# Reading a minibinder's interface with an ArsC family reductase

The starting design is a 90-residue minibinder that lays its second and third helices against an ArsC family reductase from Alphaproteobacteria. All structures and binding changes here come from computer modelling, not measurement.

Target sequence: MIILFGLKNCDRCRKARKWLDHTGTDYQFVDVRDQGIEGDLIDRWIDAVGWEALLNRRGTTWRGLDEEVRQAVDAQSARDLMMAHPALVKRPIWDLGTRIVVGFDDSMKALIGAQEVQA

Starting design: SLRREMAEQRRLSRQARAVKRRVRALERAGKRGSAEYRRLKQELFLLEHNATKLMYRMIFEDRRRNGGRLSPELRRFREEYRRAARAARR

Backbone model:
């Protein structure tokens, strides 16, 4: 079963959920702002894809951080920032059981579809 | 039942932490290329997936049954889980 992490009001997350519903794919959605991000969860994601791939630097939450914080960001501070500010995590995050992948586009649809056949 | 699911989640979480300790030991020993490391990483990945899945299913069902709130029993369980996860991190 797929676990889909994101924000319920994120357009990309809504599109991913619509696509999963349309294909009849079984999944569990978790809103990370509502639930918070536990330390072992963020560590699982970072271990799988790396903190640089996970950190969302394009949004208003990132731009609202102190410049000193942004300039000094590293593995540890990125982890702490993402736990404190879930909007700093790129979304959606797919936990497929065998791997973690991030985002939603046509290549992701192909990857997820291939994983469902193998599962 | 919730009691059975909590017991299973505890079991999975304990197993994952034990495997993670072994994985970390191999990393410190420079054994990231070993077959044992690859096997344990895969085992850890699946254990963590199943533990996560069960935790969020329990939370969703408990809230549905309790008007959007967690029962005291699941609230205590979640705090226990959080403590264990913090203690396991270096």
């Amino acid at each position: 079963m797929i676990i889909l992490f994101g924000l319920k009001n994120c357009d990309r997350c809504r599109k991913a959920r619509k696509w999963l519903d349309h294909t009849g794919t079984d999944y569990q959605f978790v809103d990370v702002r509502d639930q918070g991000i536990e330390g072992d969860l963020i560590d699982r994601w970072i271990d799988a894809v790396g903190w640089e791939a996970l950190l969302n630097r394009r949004g208003t939450t990132w731009r609202g951080l102190d410049e000193e914080v942004r300039q000094a960001v590293d593995a540890q501070s990125a982890r702490d920032l993402m736990m404190a500010h879930p909007a700093l995590v790129k979304r959606p995050i797919w936990d497929l059981g065998t791997r973690i992948v991030v985002g939603f586009d046509d290549s992701m649809k192909a990857l997820i579809g291939a994983q469902e056949v193998q599962a | 039942s919730l009691r059975r699911e909590m017991a299973e989640q505890r079991r999975l979480s304990r197993q994952a932490r034990a495997v993670k300790r072994r994985v970390r030991a191999l990393e410190r020993a420079g054994k990231r290329g070993s077959a044992e490391y690859r096997r344990l990483k895969q085992e850890l990945f699946l254990l963590e997936h199943n533990a996560t899945k069960l935790m969020y299913r329990m939370i969703f069902e408990d809230r549905r049954r309790n008007g959007g709130r967690l029962s005291p029993e699941l609230r205590r369980f979640r705090e226990e889980y959080r403590r264990a996860a913090r203690a396991a991190r270096r």

Along binder helix 2, Phe45, His49, Thr52, Lys53 and Tyr56 cover a target surface that includes strand residues Ile3, Val30 and Asp95. Helix 3 faces the target's acidic Glu38 and Asp40. Each binder mutant is made from, and compared with, the template: the best design so far, initially the starting one.

## p.Glu48Arg and p.Ile59Ala

Q: Would you expect p.Glu48Arg with p.Ile59Ala to loosen the binder's hold?

A: Yes, the predicted hold loosens greatly, and the template stays. On helix 2, Glu48 forms a salt bridge with target Arg44, while Ile59 grazes target Gln35. The mutant cannot be placed reliably. Arginine facing arginine suggests repulsion, but neither substitution is tested alone.

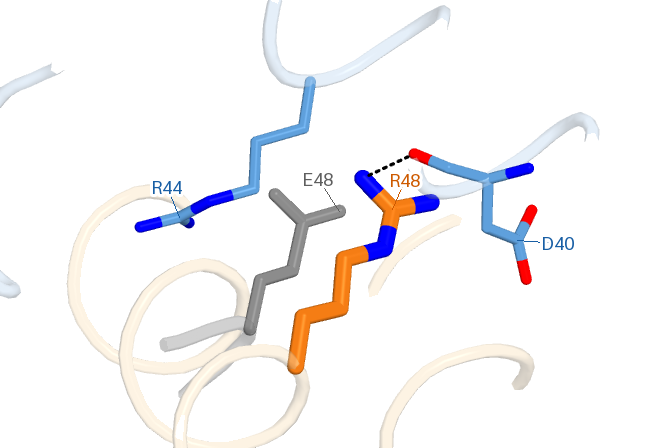
Binder p.Glu48Arg, with the old side chain gray, the new one orange, and target Asp40 and Arg44 blue. Throughout, dashed lines are the polar contacts of just the one model drawn; the text counts only contacts that most of the models share.

## p.Arg78Pro

Q: Can you assess whether p.Arg78Pro damages binding?

A: It does; predicted binding suffers badly, so Arg78 is kept. This helix 3 arginine pairs with target Glu38 and hydrogen-bonds to the backbone of target Gln35. No trustworthy pose emerges with proline, which cannot supply those interactions and may also distort the helix.

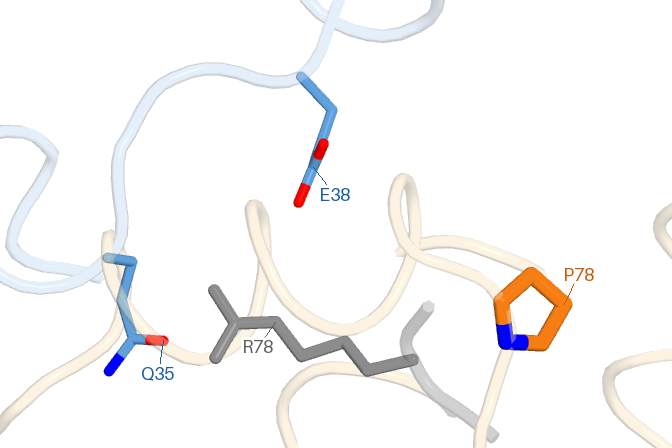
The p.Arg78Pro mutant laid onto the template's pose, by target Gln35 and Glu38.

## p.His49Asn and p.Arg78Ala

Q: Does p.His49Asn with p.Arg78Ala weaken binding?

A: Yes, severely in the model, and both are dropped. Binder His49 nestles against target Ile3, Asp95 and Gly97, hydrogen-bonding to Asp95 and the Met1 backbone. The mutant's placement is uncertain. Shorter side chains plausibly undo both this network and the contacts of binder Arg78, but the blame cannot be divided.

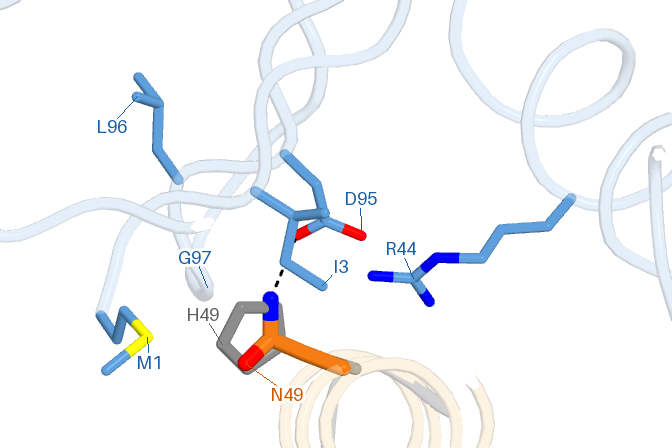
Binder p.His49Asn among target Met1, Ile3, Asp95 and Gly97.

## p.Ile59Arg

Q: Is p.Ile59Arg affinity-enhancing, affinity-reducing or neutral?

A: Affinity-enhancing, by prediction, and it becomes the template. Where isoleucine only brushes target Gln35, arginine lies against target Glu38 and forms a salt bridge. Matching that negative charge may help, although contacts also shift elsewhere: binder Thr52 reaches target Phe5, while binder Arg63 and Arg78 lose their bridges to target Asp34 and Glu38, respectively.

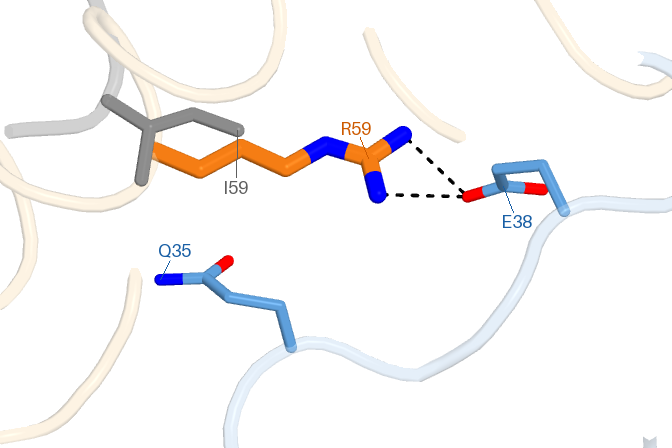
Binder p.Ile59Arg beside target Gln35 and Glu38.

## p.Tyr56His and p.Phe60His

Q: Where does p.Tyr56His with p.Phe60His stand relative to the template?

A: Far behind in computed binding, so neither is kept. Binder Tyr56 rests on target Val30, Gln35 and Leu41 and hydrogen-bonds to the target backbone at Gly36 and Glu38. Phe60, a turn along helix 2, hardly meets Gln35. Losing tyrosine seems the likelier cause, but the substitutions come together and yield no dependable pose.

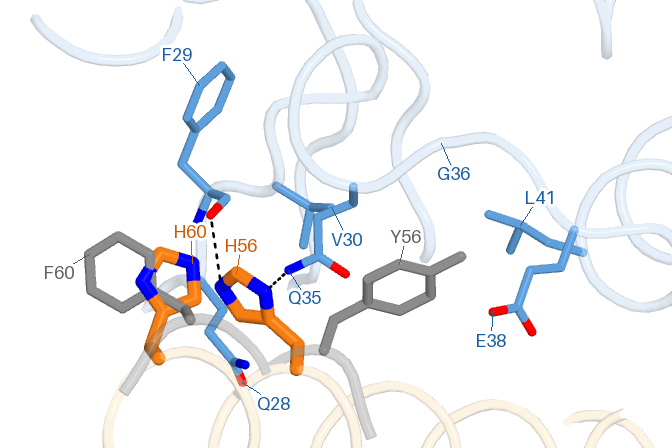
Binder p.Tyr56His and p.Phe60His near target Gln28, Val30, Gln35 and Leu41.

## p.Phe45Glu

Q: Would you expect p.Phe45Glu to loosen the hold?

A: No, the predicted hold is about the same, and the template stays. The helix 2 phenylalanine touches target Arg44, Thr98, Arg99 and Ile100. Glutamate retains only Thr98, which binder Leu46 now also meets. Despite its broad footprint, the ring appears dispensable.

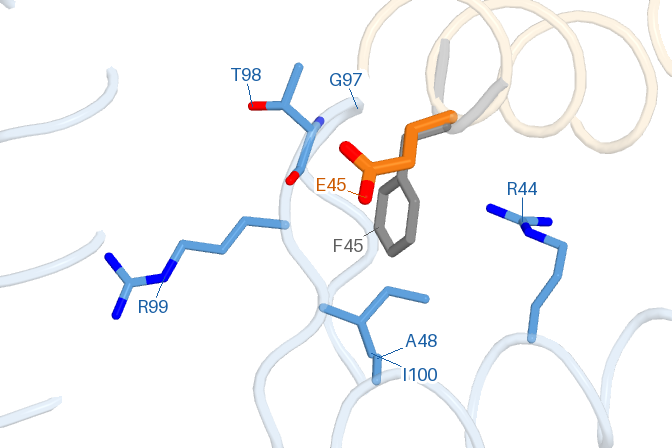
Binder p.Phe45Glu with target Arg44, Thr98, Arg99 and Ile100.

## p.Tyr56Val

Q: Can you assess whether p.Tyr56Val damages binding?

A: It does; modelled binding suffers greatly, and Tyr56 stays. Valine touches target Gln28 and Val30 but gives up target Gln35, Leu41 and the backbone hydrogen bonds. This lone substitution shows that the position matters, probably because a short, branched side chain cannot span the surface that tyrosine covers.

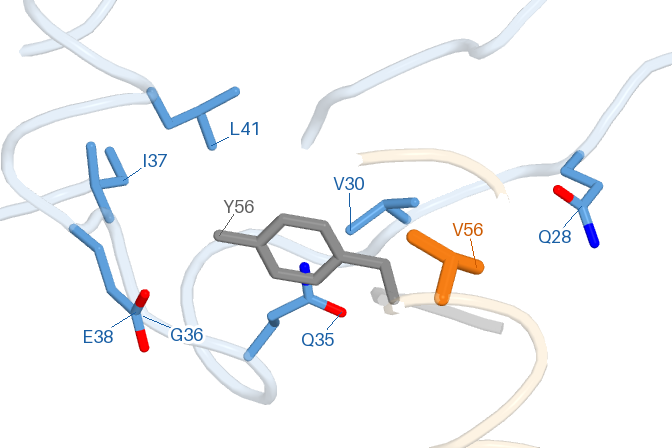
Binder p.Tyr56Val among target Gln28, Val30, Gln35 and Leu41.

## p.Phe45Ala and p.Tyr81His

Q: Does p.Phe45Ala with p.Tyr81His weaken binding?

A: No, the pair strengthens predicted binding and joins the template. Binder Ala45 keeps only the contact with target Thr98. On helix 3, His81 preserves tyrosine's hydrogen bond to target Asp40 without its packing. Binder Leu46 now reaches Thr98, and binder Thr52 hydrogen-bonds to target Arg44. Smaller side chains may let the helices settle differently, though neither substitution can claim the gain alone.

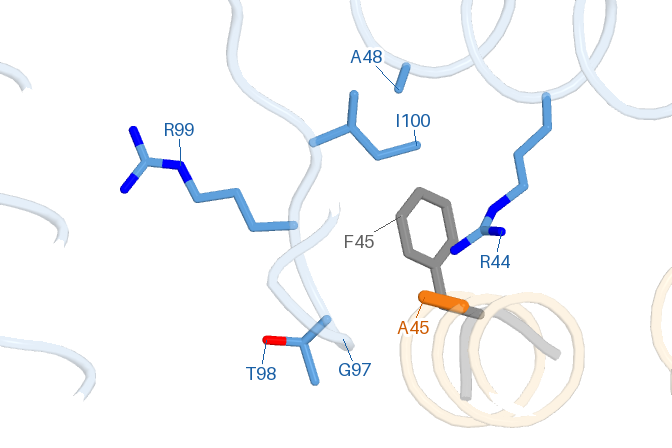
Binder p.Phe45Ala with target Arg44, Thr98, Arg99 and Ile100.

## p.Lys53Leu and p.Ala85Leu

Q: Is p.Lys53Leu with p.Ala85Leu affinity-enhancing, affinity-reducing or neutral?

A: Roughly neutral in the model, so neither carries forward. Binder Leu53 keeps lysine's contacts with target Met1 and Ile3 and adds target Gln28. On helix 3, Leu85 rests against target Asp40 as alanine does. The added hydrophobic surface brings no evident benefit.

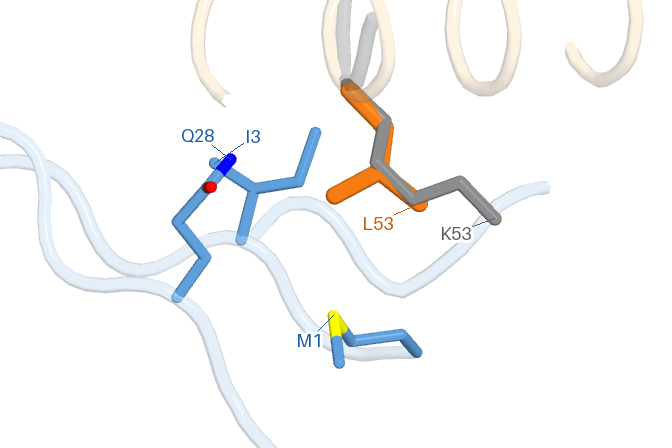
Binder p.Lys53Leu beside target Met1, Ile3 and Gln28.

## p.Glu48Gln

Q: Where does p.Glu48Gln stand relative to the template?

A: About level in predicted binding, and Glu48 remains. Glutamine still lies against target Arg44 but cannot form the salt bridge. That bridge therefore seems optional, although a new one between binder Lys20 and target Asp47 may compensate.

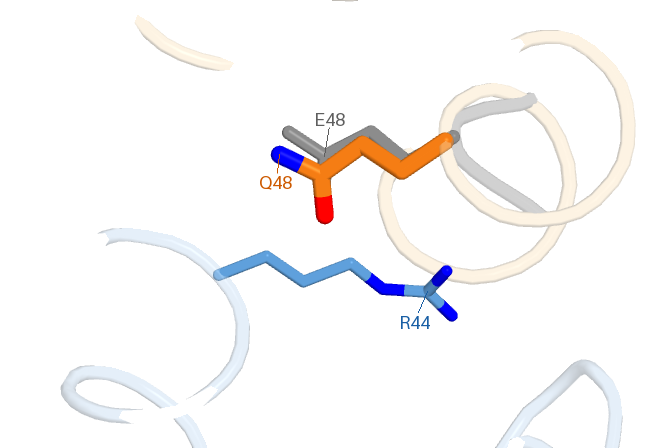
Binder p.Glu48Gln next to target Arg44.

## p.Arg57Lys

Q: Would you expect p.Arg57Lys to loosen the hold?

A: No, the computed hold is essentially unchanged, and the template stays. Either side chain on helix 2 merely skims target Gln28, so a swap that conserves positive charge probably has little to disturb.

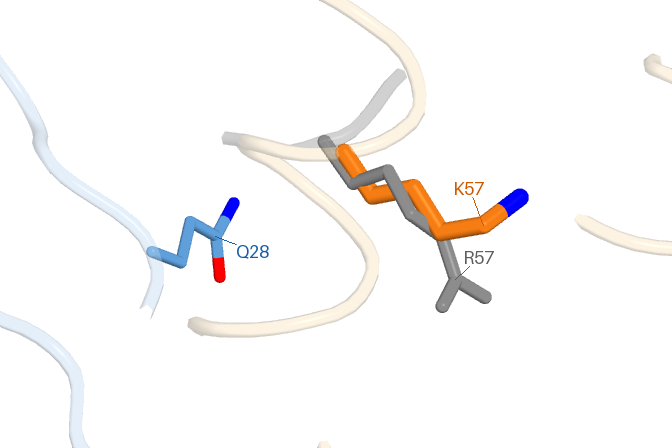
Binder p.Arg57Lys near target Gln28.

## p.Arg57Ala and p.Arg89Lys

Q: Can you assess whether p.Arg57Ala with p.Arg89Lys damages binding?

A: It doesn't; predicted binding is stable, and the template is retained. Binder position 57 remains marginal to target Gln28. On helix 3, Lys89 reproduces arginine's salt bridge with target Asp43, along with its potentially repulsive closeness to target Arg79.

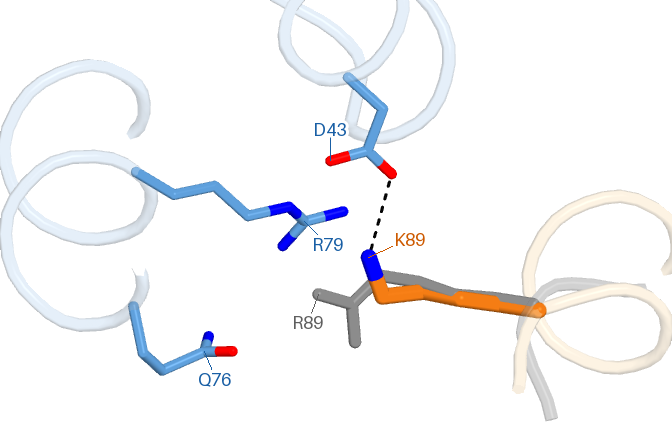
Binder p.Arg89Lys with target Asp43, Gln76 and Arg79.

## p.Arg57Trp

Q: Does p.Arg57Trp weaken binding?

A: No, modelled binding looks unaffected, and Arg57 stays. Like arginine, the large ring scarcely reaches target Gln28. Tolerance of charged, tiny and aromatic side chains suggests that this position lies outside the working interface.

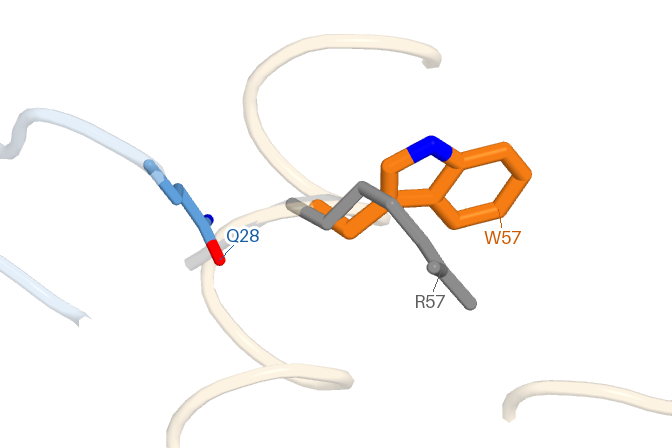
Binder p.Arg57Trp near target Gln28.

## p.Arg59Tyr and p.Arg82Tyr

Q: Is p.Arg59Tyr with p.Arg82Tyr affinity-enhancing, affinity-reducing or neutral?

A: Strongly affinity-reducing, by prediction, and both are dropped. The arginines reach from helices 2 and 3 to form salt bridges with target Glu38. Binder Tyr59 loses its bridge and the hydrogen bonds to target Gln35, while binder Tyr82 only leans on target Glu38 and Asp40. Removing positive charge from this acidic patch is a plausible cause, with each substitution's share unknown.

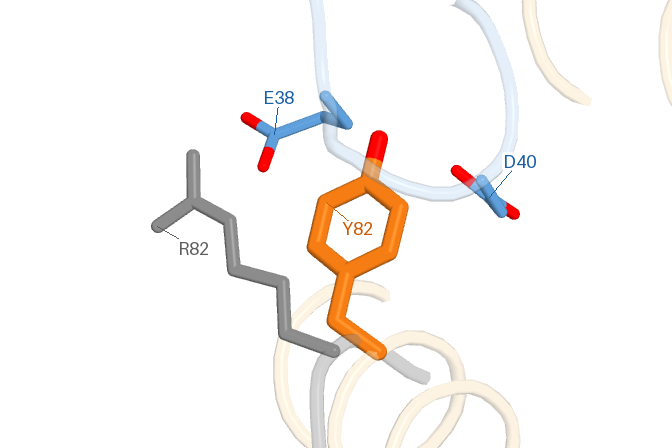
Binder p.Arg82Tyr beside target Glu38 and Asp40.

## p.Leu46Thr and p.Lys53Tyr

Q: Where does p.Leu46Thr with p.Lys53Tyr stand relative to the template?

A: About level in computed binding, so the template stays. Binder Leu46 sits against target loop residues Gly97 and Thr98, whereas threonine just grazes Gly97. Binder Tyr53 keeps target Met1 and Ile3 and adds target Gln28. The effects may each be small, or they may cancel.

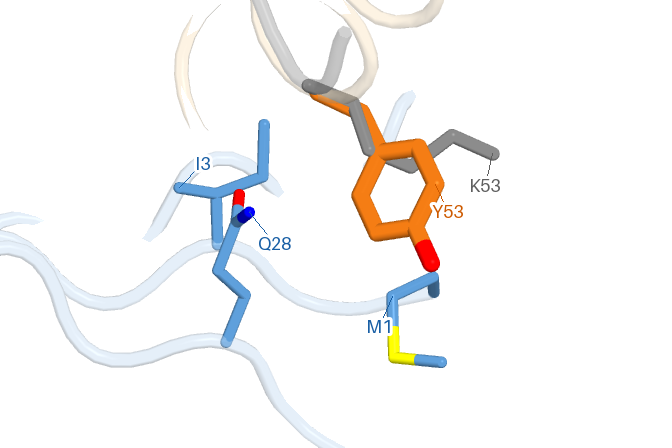
Binder p.Lys53Tyr beside target Met1, Ile3 and Gln28.

## p.Tyr56Asn and p.Ala85His

Q: Would you expect p.Tyr56Asn with p.Ala85His to loosen the hold?

A: Yes, the predicted hold loosens sharply, and neither is kept. Binder Tyr56 covers target Val30, Gln35 and Leu41, and binder Ala85 touches target Asp40. The model finds no convincing arrangement for the mutant. Given the valine result, losing tyrosine is the main suspect, though histidine may contribute.

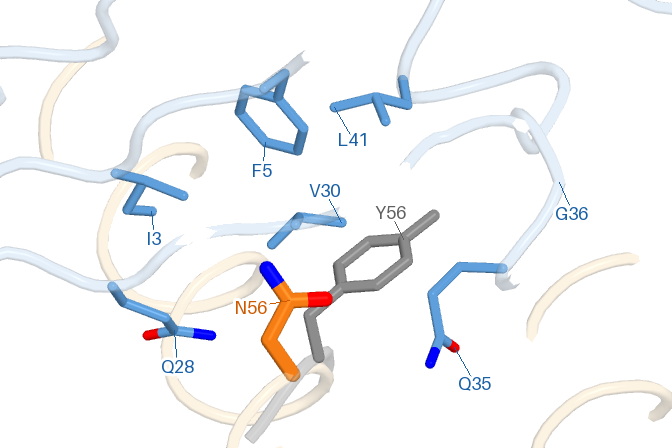
Binder p.Tyr56Asn laid onto the template's pose, near target Phe5, Val30, Gln35 and Leu41.

## p.Lys53Ala and p.Arg59Ile

Q: Can you assess whether p.Lys53Ala with p.Arg59Ile damages binding?

A: It doesn't; predicted binding improves, and this mutant becomes the template. Binder Ala53 keeps target Ile3 but lets go of target Met1. Restoring binder Ile59 gives up arginine's bonds to target Gln35 and Glu38. These losses do not explain the gain, but shifts elsewhere might: binder Tyr56 meets target Phe5, binder Arg63 bridges to target Asp34, and binder Arg78 hydrogen-bonds to Gln35. Neither substitution is isolated in this template.

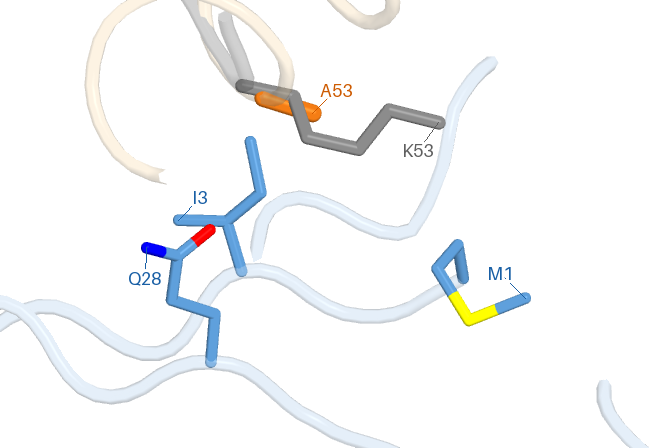
Binder p.Lys53Ala beside target Met1, Ile3 and Gln28.

## p.Phe45Ala, p.Lys53Ala and p.Tyr81His together

With position 59 back at isoleucine, the best design overall differs from the start by these three substitutions. Its predicted binding is far better than the start's, and its interface is modelled with confidence.

Final design: SLRREMAEQRRLSRQARAVKRRVRALERAGKRGSAEYRRLKQELALLEHNATALMYRMIFEDRRRNGGRLSPELRRFREEHRRAARAARR

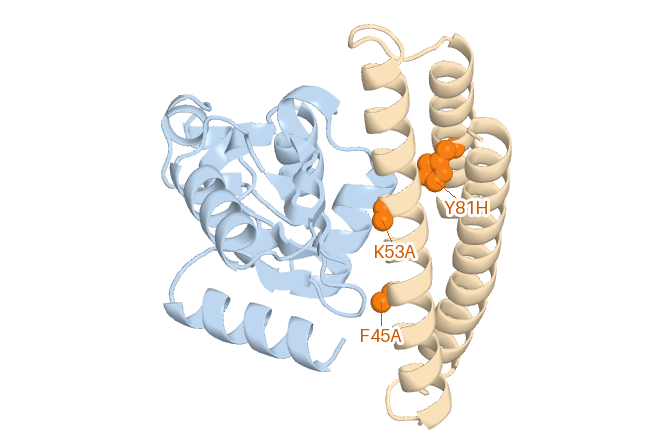
The whole final complex, with the target pale blue, the binder pale orange, and side chains that differ from the start as orange spheres.

On binder helix 2, the predictions favor tyrosine at 56, spread over target Phe5, Val30 and Gln35; every mutant replacing it falls far behind. Histidine at 49, bonded to target Asp95 and the nearby backbone, also looks important, though it is never changed alone. Position 48 accepts glutamate or glutamine opposite target Arg44. Alanine suffices at 45 and 53, and 57 tolerates widely different side chains.

On binder helix 3, they favor arginines at 78 and probably 82 facing target Glu38, and a hydrogen-bonding residue such as histidine at 81 facing target Asp40. They argue against shrinking binder Tyr56 or putting proline at 78 and, less certainly, against placing positive charge at 48 or stripping it from around target Glu38.